# Nanobody mutants against L-rhamnose mutarotase

Target, L-rhamnose mutarotase: MWEWPRVSKSIAQVLDLQNDPEIIAKYEEYHRNVWPEVIDALKGIGIERMEIFRIGNHLFMYCTVPDNFDPRLDFQSYTSSKRAEEWNDLMSTFQQKVPEAEESDWWTPMSLAFDSKWFE

Starting nanobody and first reference, numbered sequentially along the chain: EVQLLESGGGEVQPGGSLRLSCAASGFVAEWALMSWYRQAPGKQREWVSEILEHRPLKYAESVKGRFTISRDNAKNTLYLQMSSLRAEDTAVYYCAKVILLMYAETIYHWGQGTLVTVKP

This is the structural model for those sequences.
């Protein structure tokens, strides 16, 4: 066995935008031209792919990470550069917690409710 | 490079008033979740108040109606106006920037603190 297959897992989190059409539009405009340091930060912490979906003011983030990724530790390094921290701060001005969030959460983790692979 | 410098602490009689300041540098305070915490001798550090753009101001129950948090964006400075001070308010007061990001252990940037003493 010379090579081990790459094993990845999914992480899903939710967050709301402030429910204001101008704020929502501006949030999306920023994400069409993301600062390069943000992409560098995501790669640096091991994110393989990140997608953010929106309906109304609701955001759903879905990302693929290595199986050994630990959200509690690895997401902390996202703001390791000044520009990545500035981006993160700026984005927070458009956002708000979902009602389900715990007191310490901004983005709120979701539990995996179903995976078709469980039955294969 | 994030720096927070508190000032304005001192000794005051019961029922008196003080205004604490927190000069911020290395980030835009208007974009950040800014908080005041306090730590009385022999006790754990406790949350006092927070300000976040476009959100209602929040206060610990023990200080509601007596303390007011505010921010001067032009000076990049956070304030805590304290009135009707009591012996129980004696503590070192800390300014904090709370990093709002993907689910992770919370990251704080702390100031060095300013001492408030309420004496008979």
């Amino acid at each position: 066995m010379w090579e081990w297959p790459r094993v990845s897992k999914s992480i899903a989190q939710v967050l709301d935008l402030q429910n204001d059409p101008e704020i929502i539009a501006k949030y999306e405009e920023y994400h069409r031209n993301v600062w390069p340091e943000v992409i560098d930060a995501l790669k640096g912490i091991g994110i393989e792919r990140m997608e953010i979906f929106r309906i109304g003011n609701h955001l759903f983030m879905y990302c693929t990470v290595p199986d050994n990724f630990d959200p509690r530790l690895d997401f902390q390094s996202y703001t390791s550069s000044k520009r990545a921290e500035e981006w993160n701060d700026l984005m927070s001005t458009f956002q708000q917690k979902v009602p389900e969030a715990e007191e310490s959460d901004w983005w709120t983790p979701m539990s995996l409710a179903f995976d078709s692979k469980w039955f294969e | 490079e994030v720096q927070l410098l508190e000032s304005g602490g001192g000794e005051v009689q019961p029922g008196g008033s003080l205004r604490l300041s927190c000069a911020a540098s290395g980030f835009v305070a208007e974009w950040a979740l800014m908080s005041w915490y306090r730590q009385a001798p022999g006790k754990q550090r406790e949350w006092v108040s927070e300000i976040l753009e476009h959100r209602p101001l929040k206060y610990a129950e023990s200080v509601k109606g007596r303390f007011t948090i505010s921010r001067d964006n032009a000076k990049n400075t956070l304030y805590l106006q304290m009135s009707s001070l009591r012996a129980e308010d004696t503590a070192v007061y800390y300014c904090a920037k709370v990093i709002l990001l993907m689910y992770a252990e919370t990251i704080y940037h702390w100031g060095q603190g300013t001492l408030v003493t309420v004496k008979p």

All structures and binding outcomes here come from computation, and none from experiment.

## 1. L100S/T106L

L100S/T106L, in CDR3, sharply decreases predicted affinity. In the reference, binder L100 rests against target S92 and W106 and its backbone hydrogen-bonds to N88, while binder T106 only grazes the target. The mutant has no reliably modelled pose. Losing leucine's nonpolar surface is a plausible cause, though the edits are not separated.

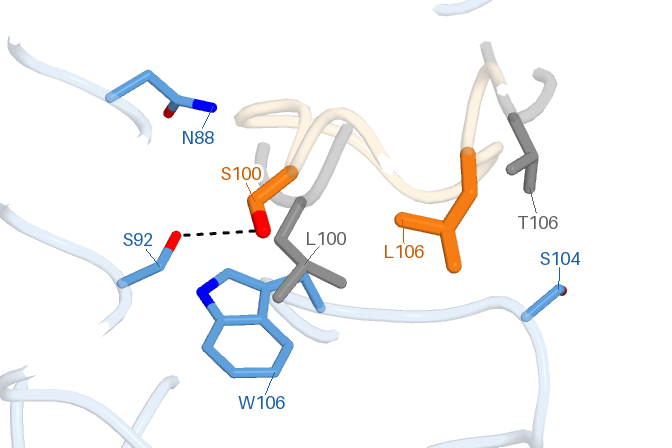
L100S/T106L with target N88, S92, S104 and W106, showing old side chains in gray, new ones in orange and target residues in blue. Dashes in these pictures mark polar contacts in a single prediction; the text goes by what most predictions agree on, which may be fewer bonds.

## 2. E30S/A104L

E30S/A104L is predicted to be deleterious. Binder A104 in CDR3 fits against target R72 and F75, whereas leucine only brushes target S104, D105 and P109. Position 30 in CDR1 makes little contact either way, so the likelier problem is that leucine is too large for alanine's place.

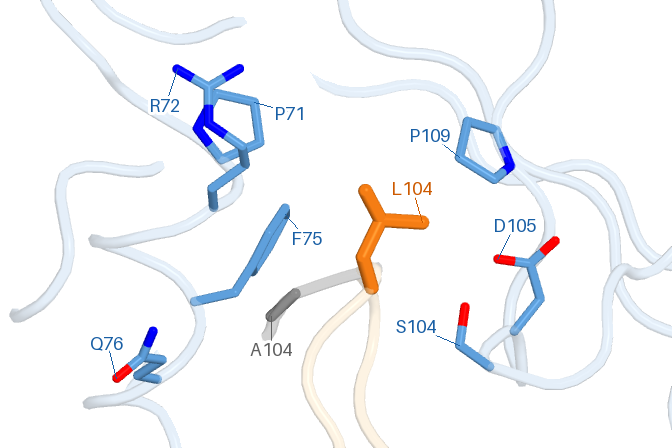
A104L with target R72, F75, S104, D105 and P109.

## 3. R55H

With R55H, in CDR2, the modelled interaction gets stronger, and this mutant becomes the reference. Histidine keeps arginine's contact with target Q96 and its hydrogen bond to the Q95 backbone, and adds a hydrogen bond to Q18. The compact polar ring may suit these glutamines better. Nearby, binder L52, E53 and H54 gain contact with target T93, although binder L52 leaves target W106.

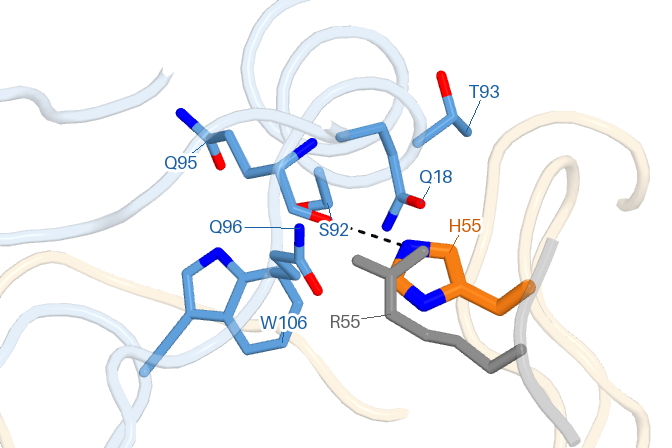
R55H with target Q18, T93, Q95 and Q96.

## 4. H54F/H55K

H54F/H55K makes the modelled interaction much weaker. Binder H54 lies against target I23 and T93, but phenylalanine only skims Q18 and T93. Lysine at binder position 55 loses histidine's hydrogen bonds to target Q18 and Q95. CDR2 appears to loosen, and either edit could be responsible.

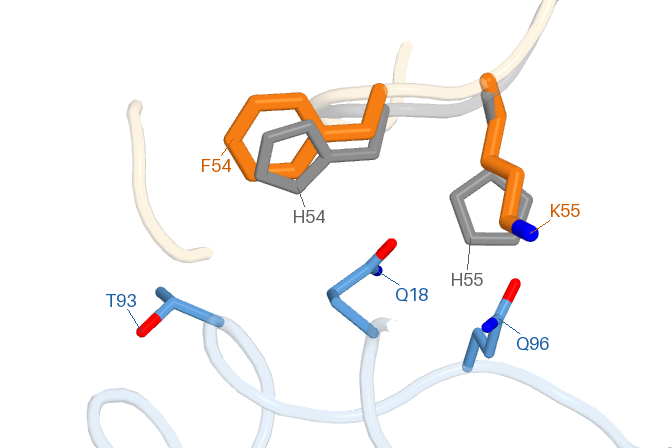
H54F/H55K with target Q18, T93 and Q96, the old binder overlaid on the new pose.

## 5. A32R/T106M

A32R/T106M is predicted to be strongly deleterious, and the complex cannot be modelled with confidence. In the reference, binder A32 in CDR1 lightly touches target D89, and binder T106 is similarly peripheral. Arginine might be expected to pair with the aspartate, but there may be too little room for it. An effect of the methionine cannot be excluded.

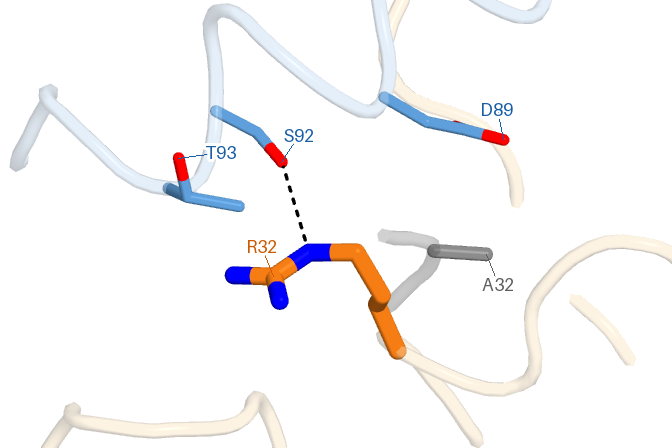
A32R with target D89, S92 and T93.

## 6. A32K/L100M

For A32K/L100M, predicted affinity decreases steeply, again without a dependable pose. The mutant puts another long, positive side chain near target D89 and replaces the branched leucine against target S92 and W106 with flexible methionine. Crowding at the first site or a poorer fit at the second could explain this.

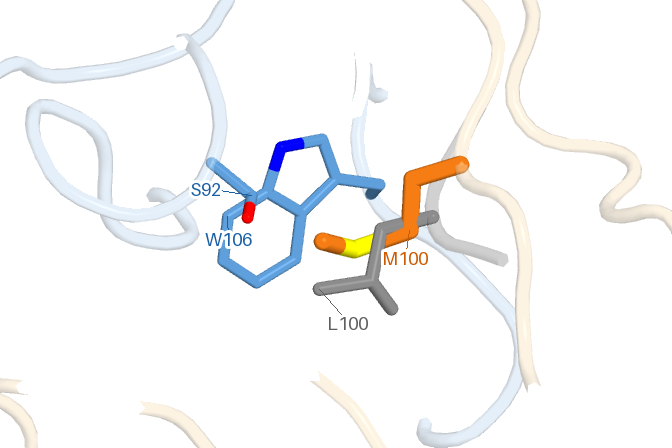
L100M with target S92 and W106.

## 7. L101V/A104Y

L101V/A104Y, in CDR3, weakens the modelled interaction. Binder L101 contacts target Q76 and shares a backbone hydrogen bond with target W107, and the shorter valine keeps neither. Tyrosine at binder position 104 hydrogen-bonds to target R72 but gives up alanine's contact with F75. The new bond apparently does not make up for the altered seating of the loop.

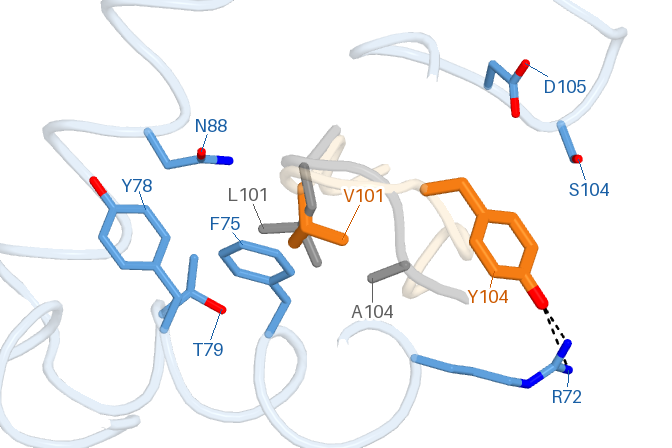
L101V/A104Y with target R72, F75, T79 and N88.

## 8. L52N/Y103F

L52N/Y103F decreases predicted affinity. Without its hydroxyl, binder residue 103 in CDR3 loses a hydrogen bond to target R72 and settles among nonpolar target residues, including I11, I47, M61 and F75. In CDR2, asparagine barely reaches target T93, where leucine had rested. The phenylalanine looks well accommodated, so the cost may lie at position 52 or in other lost contacts, such as binder I99 with target E85.

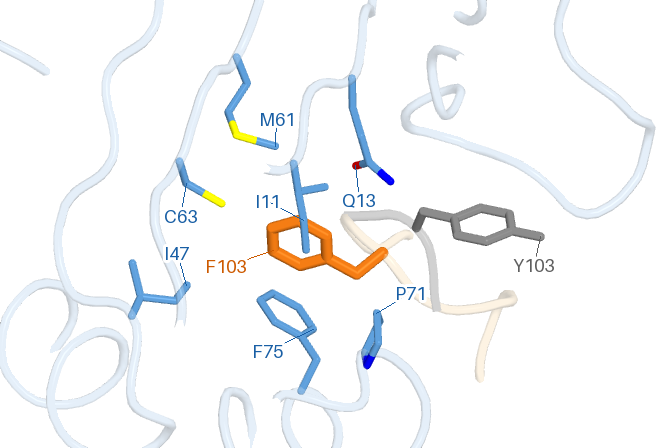
Y103F with target I11, Q13, I47, M61 and F75.

## 9. E30D/H54S

With E30D/H54S, the modelled interaction gets weaker. Binder S54 makes a backbone hydrogen bond to target Q18 but loses the ring's contacts with target I23 and T93. Because binder residue 30 hardly meets the target in either form, the missing ring is the more probable cause.

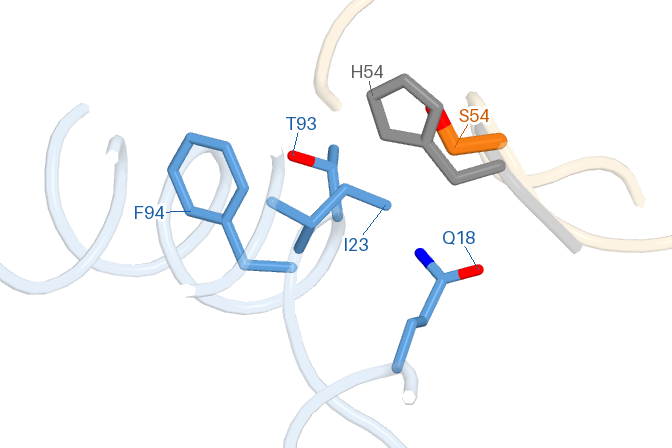
H54S with target Q18, I23, T93 and F94.

## 10. L100Y

L100Y on its own is predicted to be deleterious. Tyrosine retains the backbone hydrogen bond to target N88 and the contact with W106, but trades target S92 for target K97. Further along CDR3, hydrogen bonds to target R72 disappear and binder I107 leaves target Q76, suggesting that the larger ring displaces the loop.

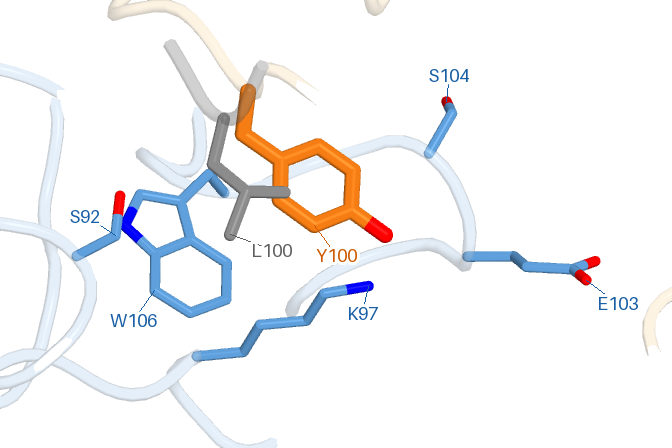
L100Y with target S92, K97 and W106.

## 11. H54Y/T106P

H54Y/T106P increases predicted affinity, and both edits pass into the reference. Binder Y54 keeps histidine's contacts with target I23 and T93 and extends to F94, while binder W31 gains target W35. Proline, like threonine before it, only grazes target Q76 and S104. Wider ring contact or a stiffer CDR3 could each help, and the pair does not show which. The gain comes despite a lost backbone hydrogen bond between binder E105 and target R72.

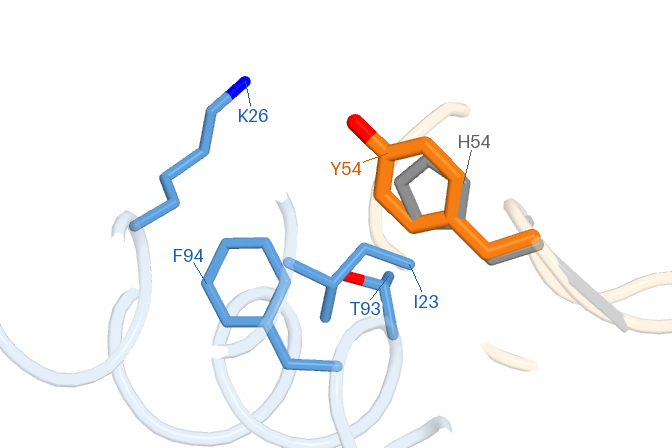
H54Y with target I23, K26, T93 and F94.

## 12. L101R/Y103R

L101R/Y103R brings a large decrease in predicted affinity and leaves no trustworthy pose. In the reference, binder L101 lies against target Q76, and binder Y103 hydrogen-bonds to target R72 and touches D105 and P109. Added positive charges are probably ill suited to a partly nonpolar site bordered by the target's own arginine.

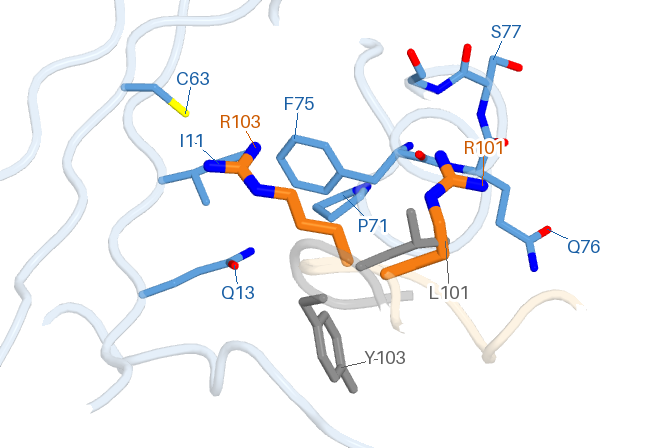
L101R/Y103R overlaid on the reference pose, with target I11, Q13, P71, F75 and Q76.

## 13. A32Y/H55Y

A32Y/H55Y is predicted to be highly deleterious, and its placement on the target is uncertain. Tyrosine at binder position 55 is unlikely to reproduce histidine's hydrogen bonds to target Q18 and the Q95 backbone. At position 32 it adds considerable bulk beside target D89. Either change could upset the fit.

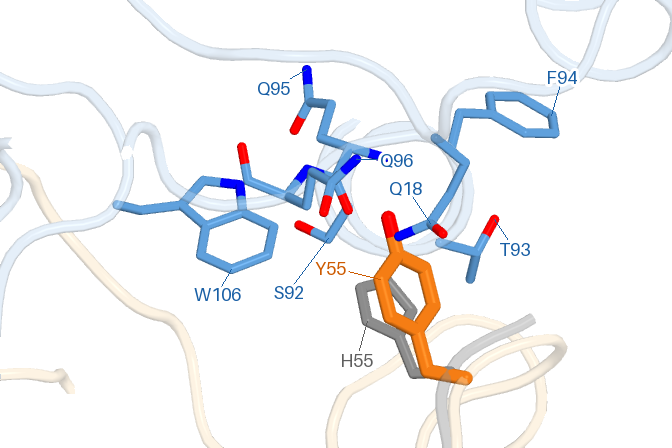
H55Y overlaid on the reference pose, with target Q18, T93, Q95 and Q96.

## 14. E53N/H55T

With E53N/H55T, the modelled interaction becomes far weaker. In the reference, binder E53 leans on target T93 and binder H55 engages target Q18, Q95 and Q96. Neither replacement holds a steady contact. Both are polar but shorter, which suggests that reach matters in this part of CDR2.

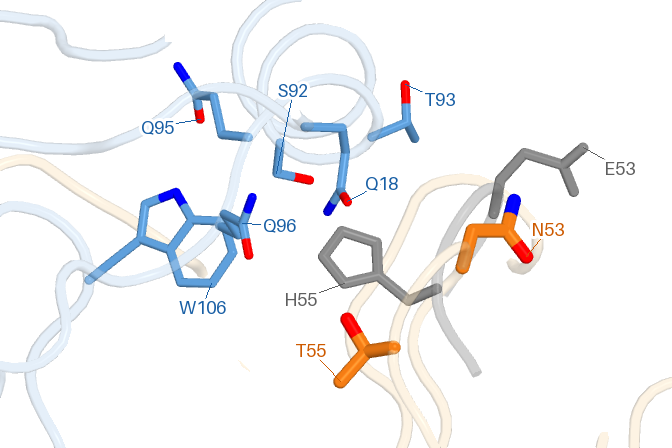
E53N/H55T with target Q18, T93, Q95 and Q96.

## 15. E53S/L100I

E53S/L100I greatly decreases predicted affinity. Contacts at the edited sites do not explain this: serine still meets target T93, and isoleucine still touches target W106 and keeps the backbone bond to N88. The effect may be indirect, since binder M102 loses target Y78 and binder Y103 loses its backbone hydrogen bond to target Q13.

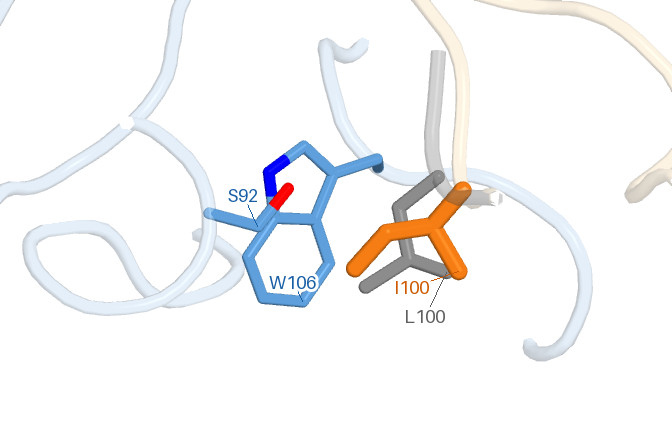
L100I with target S92 and W106.

## 16. A29F/Y103W

A29F/Y103W is predicted to be beneficial and becomes the reference. Binder W103 keeps the backbone hydrogen bond to target Q13 and the contacts with R72 and P109. It gives up the hydrogen bond to target R72 and the D105 contact, but spreads over target I11, Q13, P71 and F75. Binder residue 29 in CDR1 has no steady contact before or after, so the broad indole is the likelier contributor, although it is not tested alone.

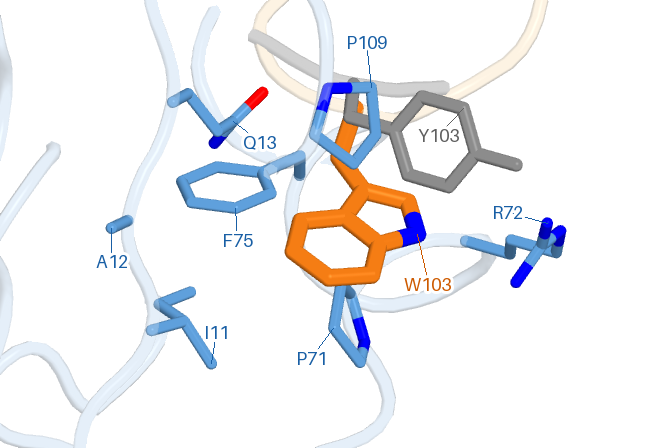
Y103W with target I11, Q13, P71, R72, F75 and P109.

## 17. A32S

A32S is predicted to be neutral and is not carried forward. Serine, like alanine, only brushes target D89. This tolerance fits a preference for small side chains at binder position 32, though arginine, lysine and tyrosine each appear only alongside another edit.

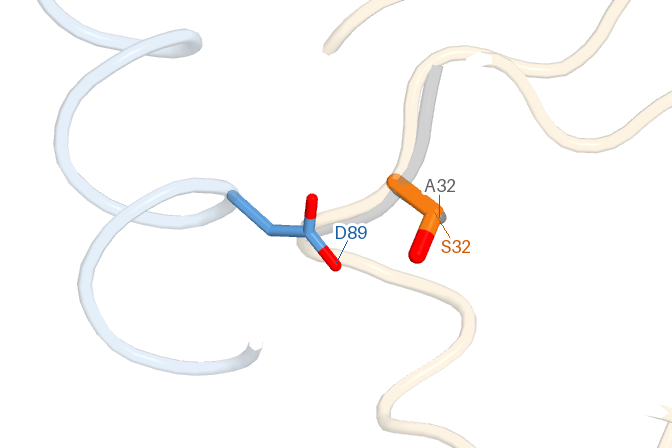
A32S with target D89.

## 18. L52Q

L52Q leaves predicted affinity about the same, so the reference keeps leucine. Glutamine preserves the contact with target T93 and adds a hydrogen bond to S92. That bond may only repay the cost of removing water from the amide.

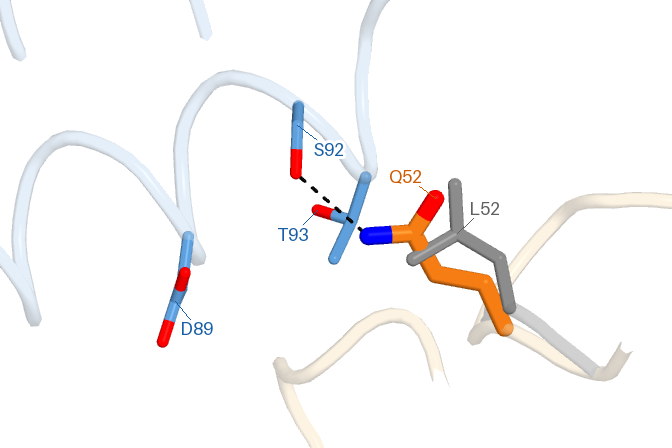
L52Q with target D89, S92 and T93.

## Final design and what the target favors

The best design is mutant 16, which carries A29F/H54Y/R55H/Y103W/T106P relative to the start. Its predicted affinity is far higher than the starting nanobody's, and its interface is modelled with confidence.

Final sequence: EVQLLESGGGEVQPGGSLRLSCAASGFVFEWALMSWYRQAPGKQREWVSEILEYHPLKYAESVKGRFTISRDNAKNTLYLQMSSLRAEDTAVYYCAKVILLMWAEPIYHWGQGTLVTVKP

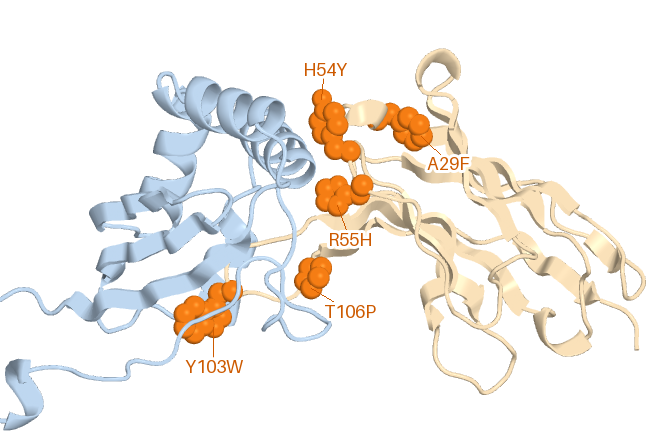
The whole final complex, with the target in pale blue, the binder in pale orange and side chains that differ from the start as orange spheres.

The predictions favor a CDR3 that presents nonpolar side chains of closely matched shape. Binder L100 rests on target W106, binder M102 sits among target M50, M61, F75, Y78 and W107, and binder W103 covers the patch around target I11, P71 and F75. Hydrogen bonds from the loop's backbone to target N88, Q13 and Q76 accompany this packing. Leucine at binder position 101 and a small alanine at 104 also belong to the favored pattern.

In CDR2, the predictions favor tyrosine at 54, against target I23, T93 and F94, and histidine at 55, hydrogen-bonded to target Q18 and Q95. R55H is the only gain traced to a single edit. Binder position 52 accepts leucine or glutamine. Binder W31 against target D89 and L90, and binder K97 in salt bridges with target E85 and D89, appear in both the starting and final models, but no mutant tests them.

The predictions argue against replacing binder L100 or H55, shortening E53, putting bulk at 32 or 104, and placing arginines at 101 and 103. Most of these cautions rest on paired edits, so the blame on any one position is tentative. Overall, the models favor side chains that extend contact while CDR2 and CDR3 stay seated, and an extra hydrogen bond alone does not reliably increase predicted affinity.